Mutations in an antibody Fv against a DUF4387 family protein

The site on this DUF4387 family protein from Alphaproteobacteria posed a problem of mixed chemistry. Its strands and loops put aromatic rings and small apolar residues beside lysines, so an antibody had to cover an uneven, greasy surface while accommodating the charges around it.

Target sequence: MAKLKDVARYVRSKAAGPFWITVDIFFPSRDVYDISRDAAGLATTAIEQALRLDPGSAKRVDVPDLAVIKYAYPRRHAQGGAFERDMHGGQQFVPLLELEI

Starting Fv: VH: QVQLVQSGAEVKKPGSSVKVSCKASGGTLNNYVVNWVRQAPGQGLEWMGGILPIYGMTNYAQKFQGRVTITADKSTSTAYMELSSLRSEDTAVYYCARDLSSYWYGPNAMGVWGQGTTVTVSS VL: QSVLTQPPSASGTPGQRVTISCSGSSSNIGKQDVNWYQQLPGTAPKLLIYDNDERPSGVPDRFSGSKSGTSASLAISGLQSEDEADYYCAAVDEDRPGLVFGGGIKLTVL

In silico complex, binder last:
Amino acid sequence: MAKLKDVARYVRSKAAGPFWITVDIFFPSRDVYDISRDAAGLATTAIEQALRLDPGSAKRVDVPDLAVIKYAYPRRHAQGGAFERDMHGGQQFVPLLELEI
Amino acid sequence: QVQLVQSGAEVKKPGSSVKVSCKASGGTLNNYVVNWVRQAPGQGLEWMGGILPIYGMTNYAQKFQGRVTITADKSTSTAYMELSSLRSEDTAVYYCARDLSSYWYGPNAMGVWGQGTTVTVSS
Amino acid sequence: QSVLTQPPSASGTPGQRVTISCSGSSSNIGKQDVNWYQQLPGTAPKLLIYDNDERPSGVPDRFSGSKSGTSASLAISGLQSEDEADYYCAAVDEDRPGLVFGGGIKLTVL
């Protein structure tokens, strides 16, 4: 099993409008994408667990021609916190880097 | 130069449903937030909900939760809004609006609007 | 009632500067950027100002926006007869959640 950071070319996250976050996983080639896409660690449920999302809240879309897997999910409101640490959603992907796939 | 072209006016009876379409020409909806906004005669603007067309992920205003369904067809760059259990107070002009910039790069502001679709609900 | 509060009407004469107000709360304008929409009679709304003070391409620089605390303002300098329209402020409200609009303000050019 390999860590996502060692297989992916690039991982990013960003706010999609005011209500959603997107996470994109770019693979170095179509061949690496084809091998990786069915990994259990990339299943939507595994991503939900790794990001601590509500079950069933995320959706996955594959873009094979670009060797990309895309996820989207609702933004969380900070609970008990003093302020939002990641206004633009650019750090939401970080828990995925150590994910086994 | 993107334009949003909406389906034509509808006259409906109470209790029925209406489905309004919104097609992009000269551009795409796929990587943009699309919102639906209505305006009853002589009234202000009222947000109904929005969609991320690529994901089919939606957010609905609480007032319309359970009666509104927003969908998109990525292959035709067309969004749809369906409102069920129509009542006379649903008589309004219904607008679709796309954000000015792709949600990847820019602001959350409705920069491109359809021409509006008049829905009249009368018995 | 609308979540964002605007006076129902305002007026001015050609060449004057008018200011259109919008009042919100900490759950919306206090934390979120404000957009402004112009609606000419019988037409769809048009984006006039986004992100508090930015103008989209094609909007003259006599339109300007500002935000302070939980309130926002749209200023129109050099008022022209074609500025006669309804003006709406809008923002995200975190507590609903969703987009919220002001009730709209009818600007009359006398």

All structures and binding effects here were computed, and however reasonable they look, none was measured. Numbering is sequential along each chain and follows no antibody scheme. Antibody residues carry the prefix VH or VL, and those without one belong to the target.

In the starting model, CDR-H2 lay across Trp20 and the strand from Lys70 to Pro74, while CDR-H3 followed the stretch from Arg12 to Pro18. VH Trp47 met Phe19, and VL Val92 met Pro18. Each variant was compared with the current lead, initially this Fv.

Variant 1. With VH Met57Asp, predicted affinity fell sharply. The CDR-H2 methionine had reached among Trp20, Ala58, Lys59, Ala72, Tyr73 and Pro74. No reliable complex was obtained for the mutant, but a short carboxylate would probably be costly to desolvate in such apolar surroundings.

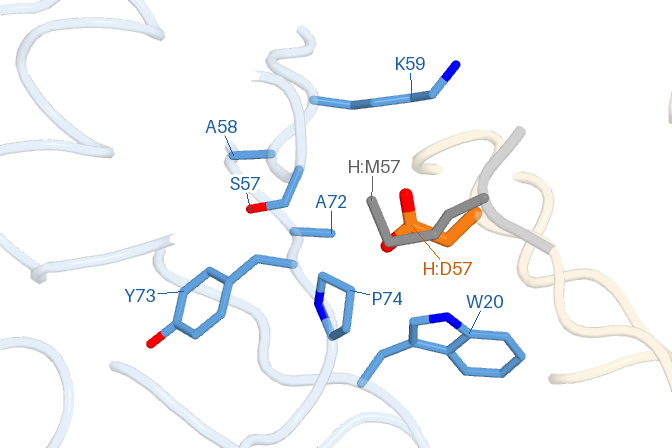
VH Met57Asp overlaid on the earlier pose near Trp20, Lys59 and Pro74, with the old side chain gray, the new one orange and target residues blue. Each close-up shows one of several predicted models, with close polar atoms joined by dashes; the description keeps to bonds found in a majority of the models.

Variant 2. VH Asn59Val left predicted binding essentially unchanged. Both side chains rested against Phe19 and Trp20, suggesting that this CDR-H2 contact did not depend on the amide. The asparagine was retained.

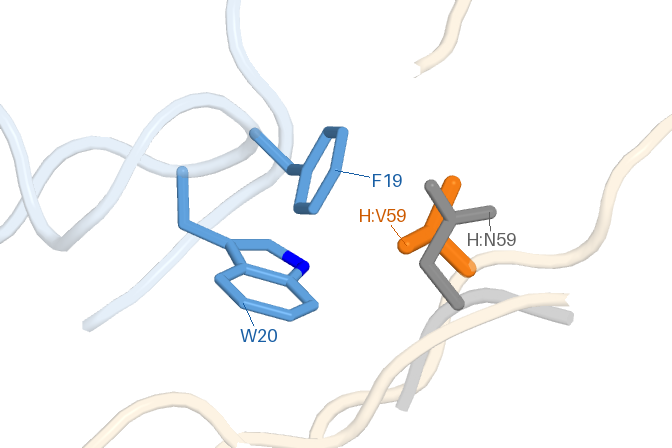
VH Asn59Val beside target Phe19 and Trp20.

Variant 3. VL Glu94Arg, in CDR-L3, was computed to be about neutral. The glutamate had only grazed His77, whereas arginine made a backbone hydrogen bond with it and a salt bridge with Glu84. Desolvating and ordering the long side chain may have offset these gains, and the mutation was not kept.

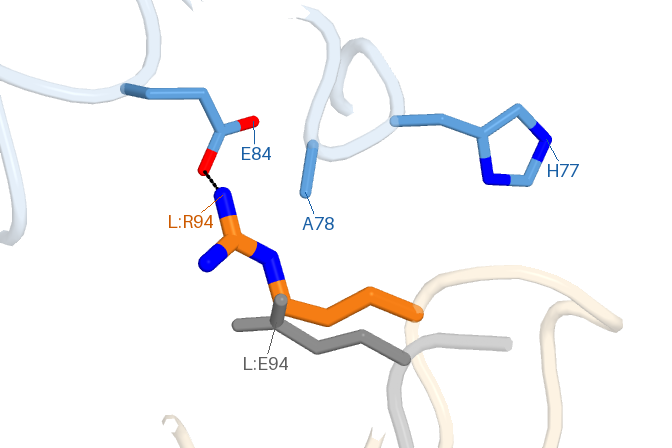
VL Glu94Arg with target His77, Ala78 and Glu84.

Variant 4. Predicted binding was reduced by VH Met57Thr. The mutant could not be placed confidently on the target. Threonine presumably lacked the reach to span Trp20 and the Ala72 to Pro74 segment, which would mean that charge was only part of the trouble with aspartate.

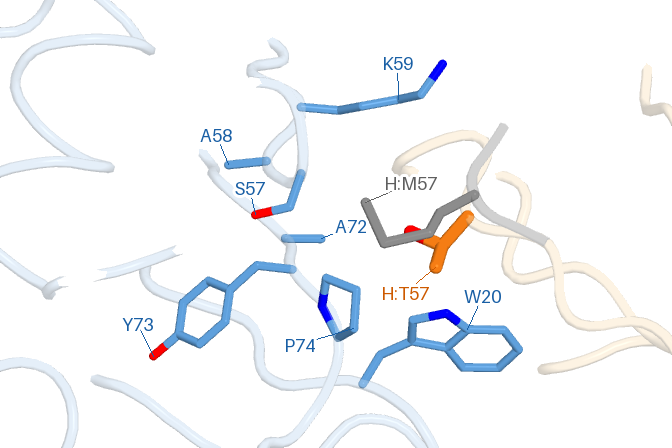
VH Met57Thr overlaid on the earlier pose, with target Trp20, Ala72, Tyr73 and Pro74.

Variant 5. VH Tyr55Thr was computed to be unfavorable. This CDR-H2 ring had covered Thr22, Lys70, Tyr71 and Ala72. The new binding geometry was uncertain, but a small, branched side chain seemed unlikely to cover as much of the strand surface.

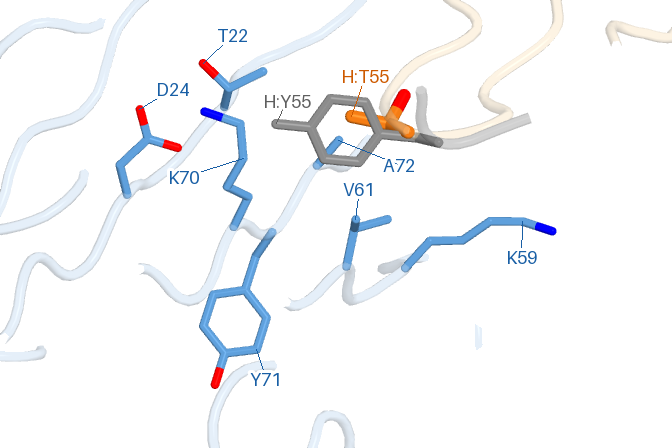
VH Tyr55Thr overlaid on the earlier pose, with target Thr22, Lys70, Tyr71 and Ala72.

Variant 6. On making VH Leu52Ile, predicted affinity fell. The leucine, also in CDR-H2, had fitted against Ala16 and Trp20, and its isomer gave no dependable pose. Since size and hydrophobicity were conserved, branching closer to the backbone was the likely difficulty.

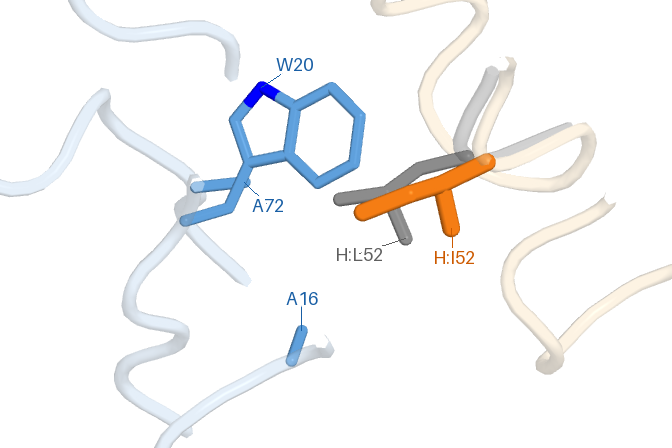
VH Leu52Ile near target Ala16, Trp20 and Ala72.

Variant 7. VH Trp104Asp, in CDR-H3, greatly improved predicted binding and became the current lead. Aspartate gave up the indole's packing against Arg12 and Asp24 but kept the backbone hydrogen bond to Lys14. VH Tyr103 gained a main-chain hydrogen bond with Gly17, and VH Val33 reached Pro18. Meanwhile, VH Leu52 left Ala16, and VH Tyr55 no longer packed against Thr22 or Tyr71. Removing the bulky ring may have let CDR-H3 settle against the target's backbone. A negative charge might also suit the nearby Arg12, Lys14 and Lys70, although no salt bridge appeared.

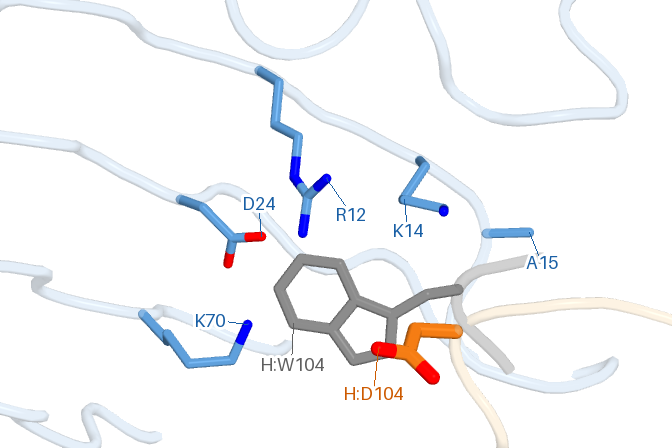
VH Trp104Asp among target Arg12, Lys14, Asp24 and Lys70.

Variant 8. Predicted affinity rose with VH Tyr55Phe, which was carried forward. In the current lead, the tyrosine had hydrogen-bonded to Thr22 while lying against Lys59, Val61, Lys70 and Ala72. Phenylalanine preserved that packing and extended it to Thr22. The hydroxyl perhaps cost more to bury than its hydrogen bond repaid.

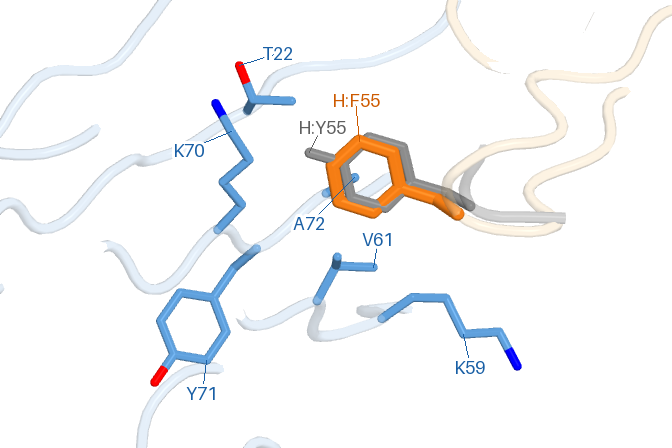
VH Tyr55Phe with target Thr22, Lys59, Val61, Lys70 and Ala72.

Variant 9. VH Val33Arg, in CDR-H1, reduced predicted binding. Arginine maintained the valine's contact with Trp20 and added Ala16 and Gly17, but the main-chain bond between VH Tyr103 and Gly17 disappeared. The long, charged side chain may have intruded where CDR-H3 approached the target.

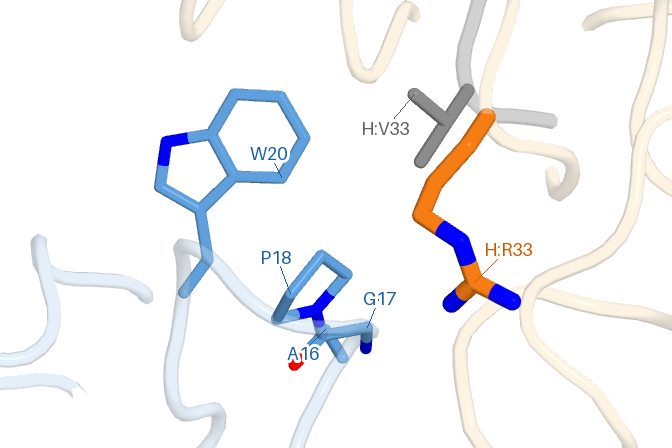
VH Val33Arg beside target Ala16, Gly17 and Trp20.

Variant 10. The mutation VH Phe55Leu was computed to be unfavorable. Of the patch under the phenyl ring, leucine held only Ala72, losing Thr22, Lys59, Val61 and Lys70. Hydrophobicity alone apparently could not replace a broad, flat face.

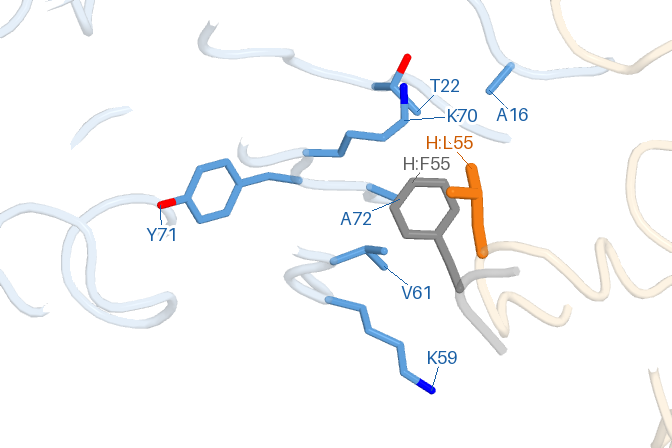
VH Phe55Leu with target Thr22, Val61, Lys70 and Ala72.

Variant 11. With VH Phe55Val, predicted affinity fell. Valine still touched Val61, Lys70 and Ala72 but missed Thr22 and Lys59. A new hydrogen bond from VH Tyr103 to Lys70 and packing of VL Glu94 against His77 did not compensate, again pointing to the value of the ring.

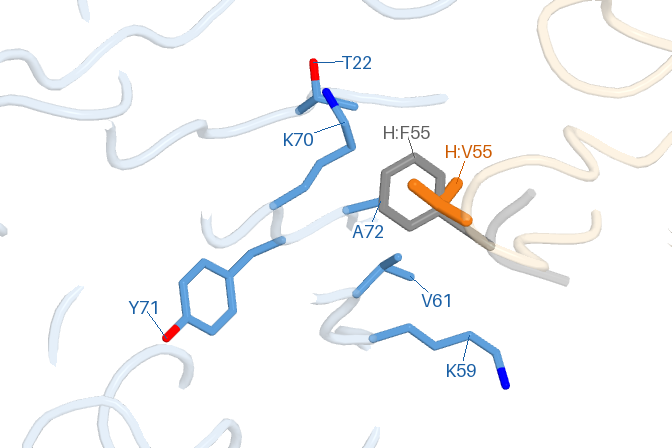
VH Phe55Val near target Thr22, Lys59, Val61 and Lys70.

Variant 12. VH Gly50Trp was computed to be strongly unfavorable. The CDR-H2 glycine had scarcely reached Trp20, whereas the indole pressed against Pro18 and Phe19, and the Fv shifted. VH Val33 lost Trp20, VH Met57 lost Pro74, and VH Tyr103 exchanged its main-chain bond with Gly17 for a hydrogen bond to Lys70. VH Asp104 formed a salt bridge with Lys70 but also approached the like charge of Asp24. There was probably no room for the ring in the original arrangement.

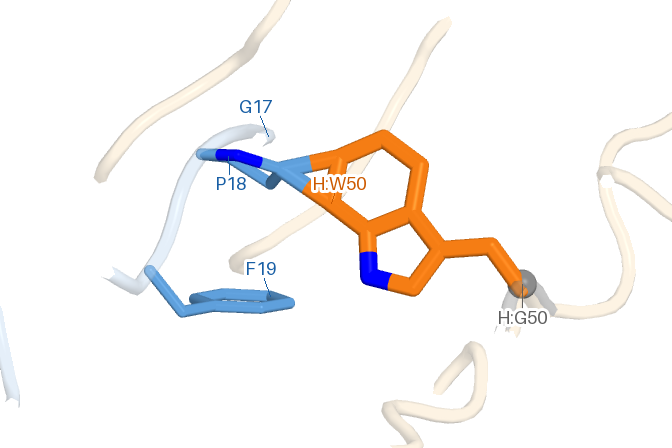
VH Gly50Trp near target Gly17, Pro18 and Phe19, with the previous binder overlaid on the new pose.

Variant 13. Predicted binding was reduced by VH Asn35Thr, in CDR-H1. Asparagine had only brushed Phe19, and threonine made no consistent target contact, so direct packing explained little. VH Tyr103 again traded Gly17 for Lys70, suggesting an indirect effect on the seating of CDR-H3.

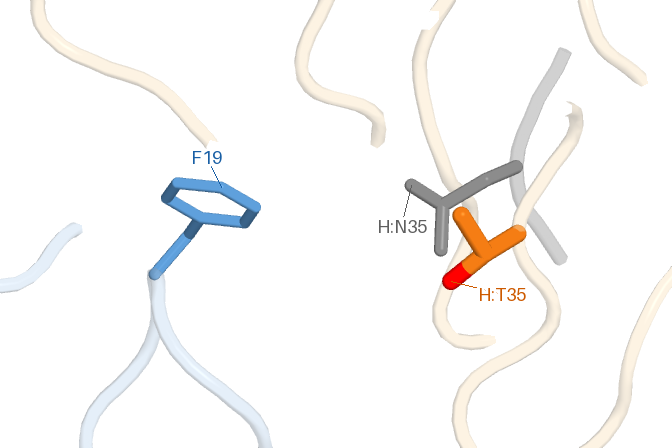
VH Asn35Thr and target Phe19.

Variant 14. VH Leu52Trp brought a steep fall in predicted affinity. Where leucine had touched Trp20, tryptophan also reached Ala16 and Thr22, and the Fv moved. VH Ile54 gained Val61 and VL Lys31 gained Met87, but VH Phe55 lost Thr22, and VH Tyr103 lost both Ala16 and its bond to Gly17. The indole seemed to win its contacts by displacing its neighbors.

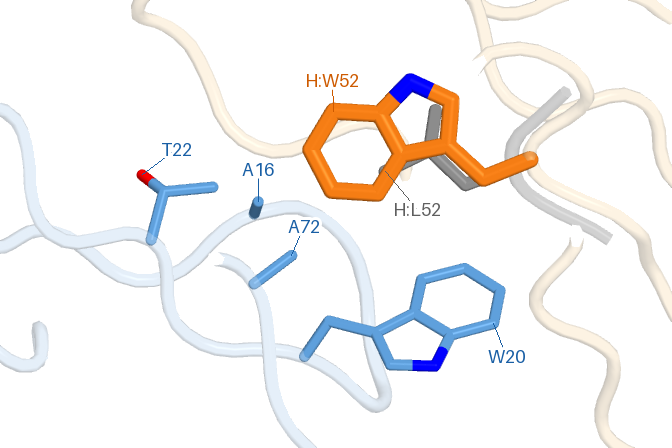
VH Leu52Trp with target Ala16, Trp20 and Thr22.

Variant 15. VL Leu99Trp was computed to be favorable and joined the current lead. The CDR-L3 leucine had made only glancing contact with Phe19, whereas tryptophan packed against it with no contacts lost elsewhere. The larger ring probably filled available space beside the target's aromatic side chain.

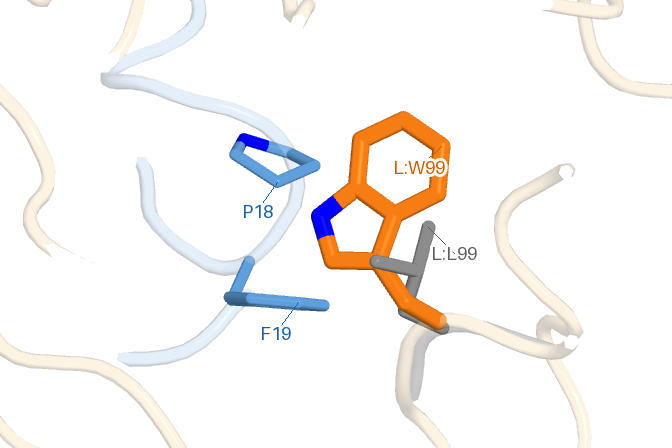
VL Leu99Trp beside target Pro18 and Phe19.

Variant 16. After VH Asn108Tyr, predicted binding was about the same, and the mutation was not kept. Either residue at this CDR-H3 position lay against Gly17 and Pro18. The ring found no new partner, and VH Tyr103 lost a contact with Thr22 that it made in the current lead.

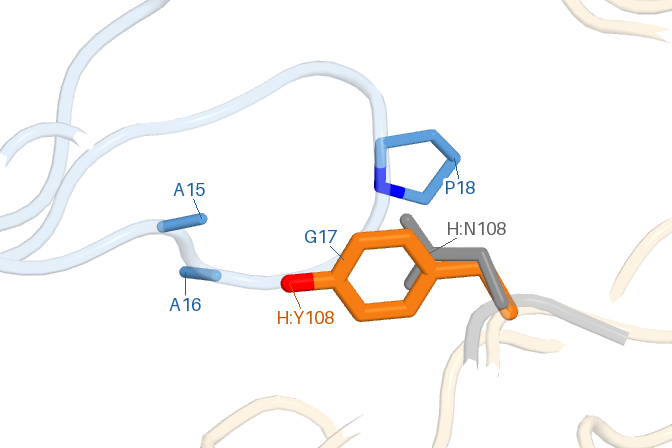
VH Asn108Tyr near target Ala16, Gly17 and Pro18.

Variant 17. The reversion VH Phe55Tyr reduced predicted binding. Tyrosine retained Val61, Lys70 and Ala72 but lost Thr22 and Lys59, and VH Tyr103 also came away from Thr22. This agreed with the earlier comparison and suggested that the hydroxyl hindered the fit of the ring.

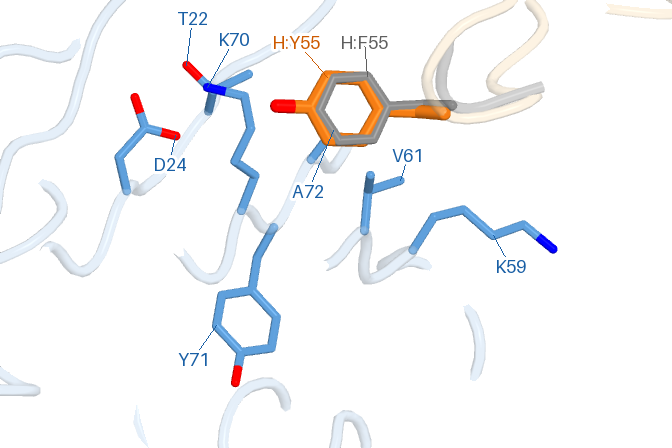
VH Phe55Tyr with target Thr22, Lys59, Val61, Lys70 and Ala72.

The best design of the series was variant 15, which combined VH Trp104Asp, VH Tyr55Phe and VL Leu99Trp. Its interface was modelled with confidence, and its predicted binding was greatly improved over the starting Fv.

Final Fv: VH: QVQLVQSGAEVKKPGSSVKVSCKASGGTLNNYVVNWVRQAPGQGLEWMGGILPIFGMTNYAQKFQGRVTITADKSTSTAYMELSSLRSEDTAVYYCARDLSSYDYGPNAMGVWGQGTTVTVSS VL: QSVLTQPPSASGTPGQRVTISCSGSSSNIGKQDVNWYQQLPGTAPKLLIYDNDERPSGVPDRFSGSKSGTSASLAISGLQSEDEADYYCAAVDEDRPGWVFGGGIKLTVL

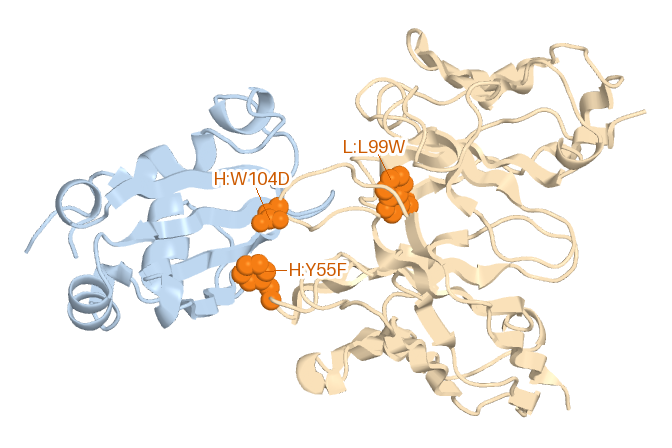
The whole final complex, with the target pale blue, the binder pale orange and the side chains that differ from the start as orange spheres.

Overall, the predictions favored a closely fitted, apolar CDR-H2 over the target's strands. This meant a phenyl ring without a hydroxyl at VH 55, spanning Thr22, Lys59, Val61, Lys70 and Ala72, and a long, flexible methionine at VH 57, reaching Trp20 and Pro74. VH Leu52 and VH Val33 completed the packing around Trp20. The loop residue Phe19 was best served by a large aromatic at VL 99, alongside VH Trp47 and VL Val92. In CDR-H3, the models preferred a small, acidic residue to tryptophan at VH 104, with backbone hydrogen bonding from there to Lys14 and from VH Tyr103 to Gly17.

VH 59, VH 108 and VL 94 each tolerated the one alternative tried, without predicted benefit. The predictions argued against shortening VH 55 or VH 57, changing the branching at VH 52, replacing VH Asn35 with threonine, or placing arginine at VH 33 or tryptophan at VH 50 or VH 52. Added bulk was favored only where it tightened a loose contact and left the surrounding interactions in place.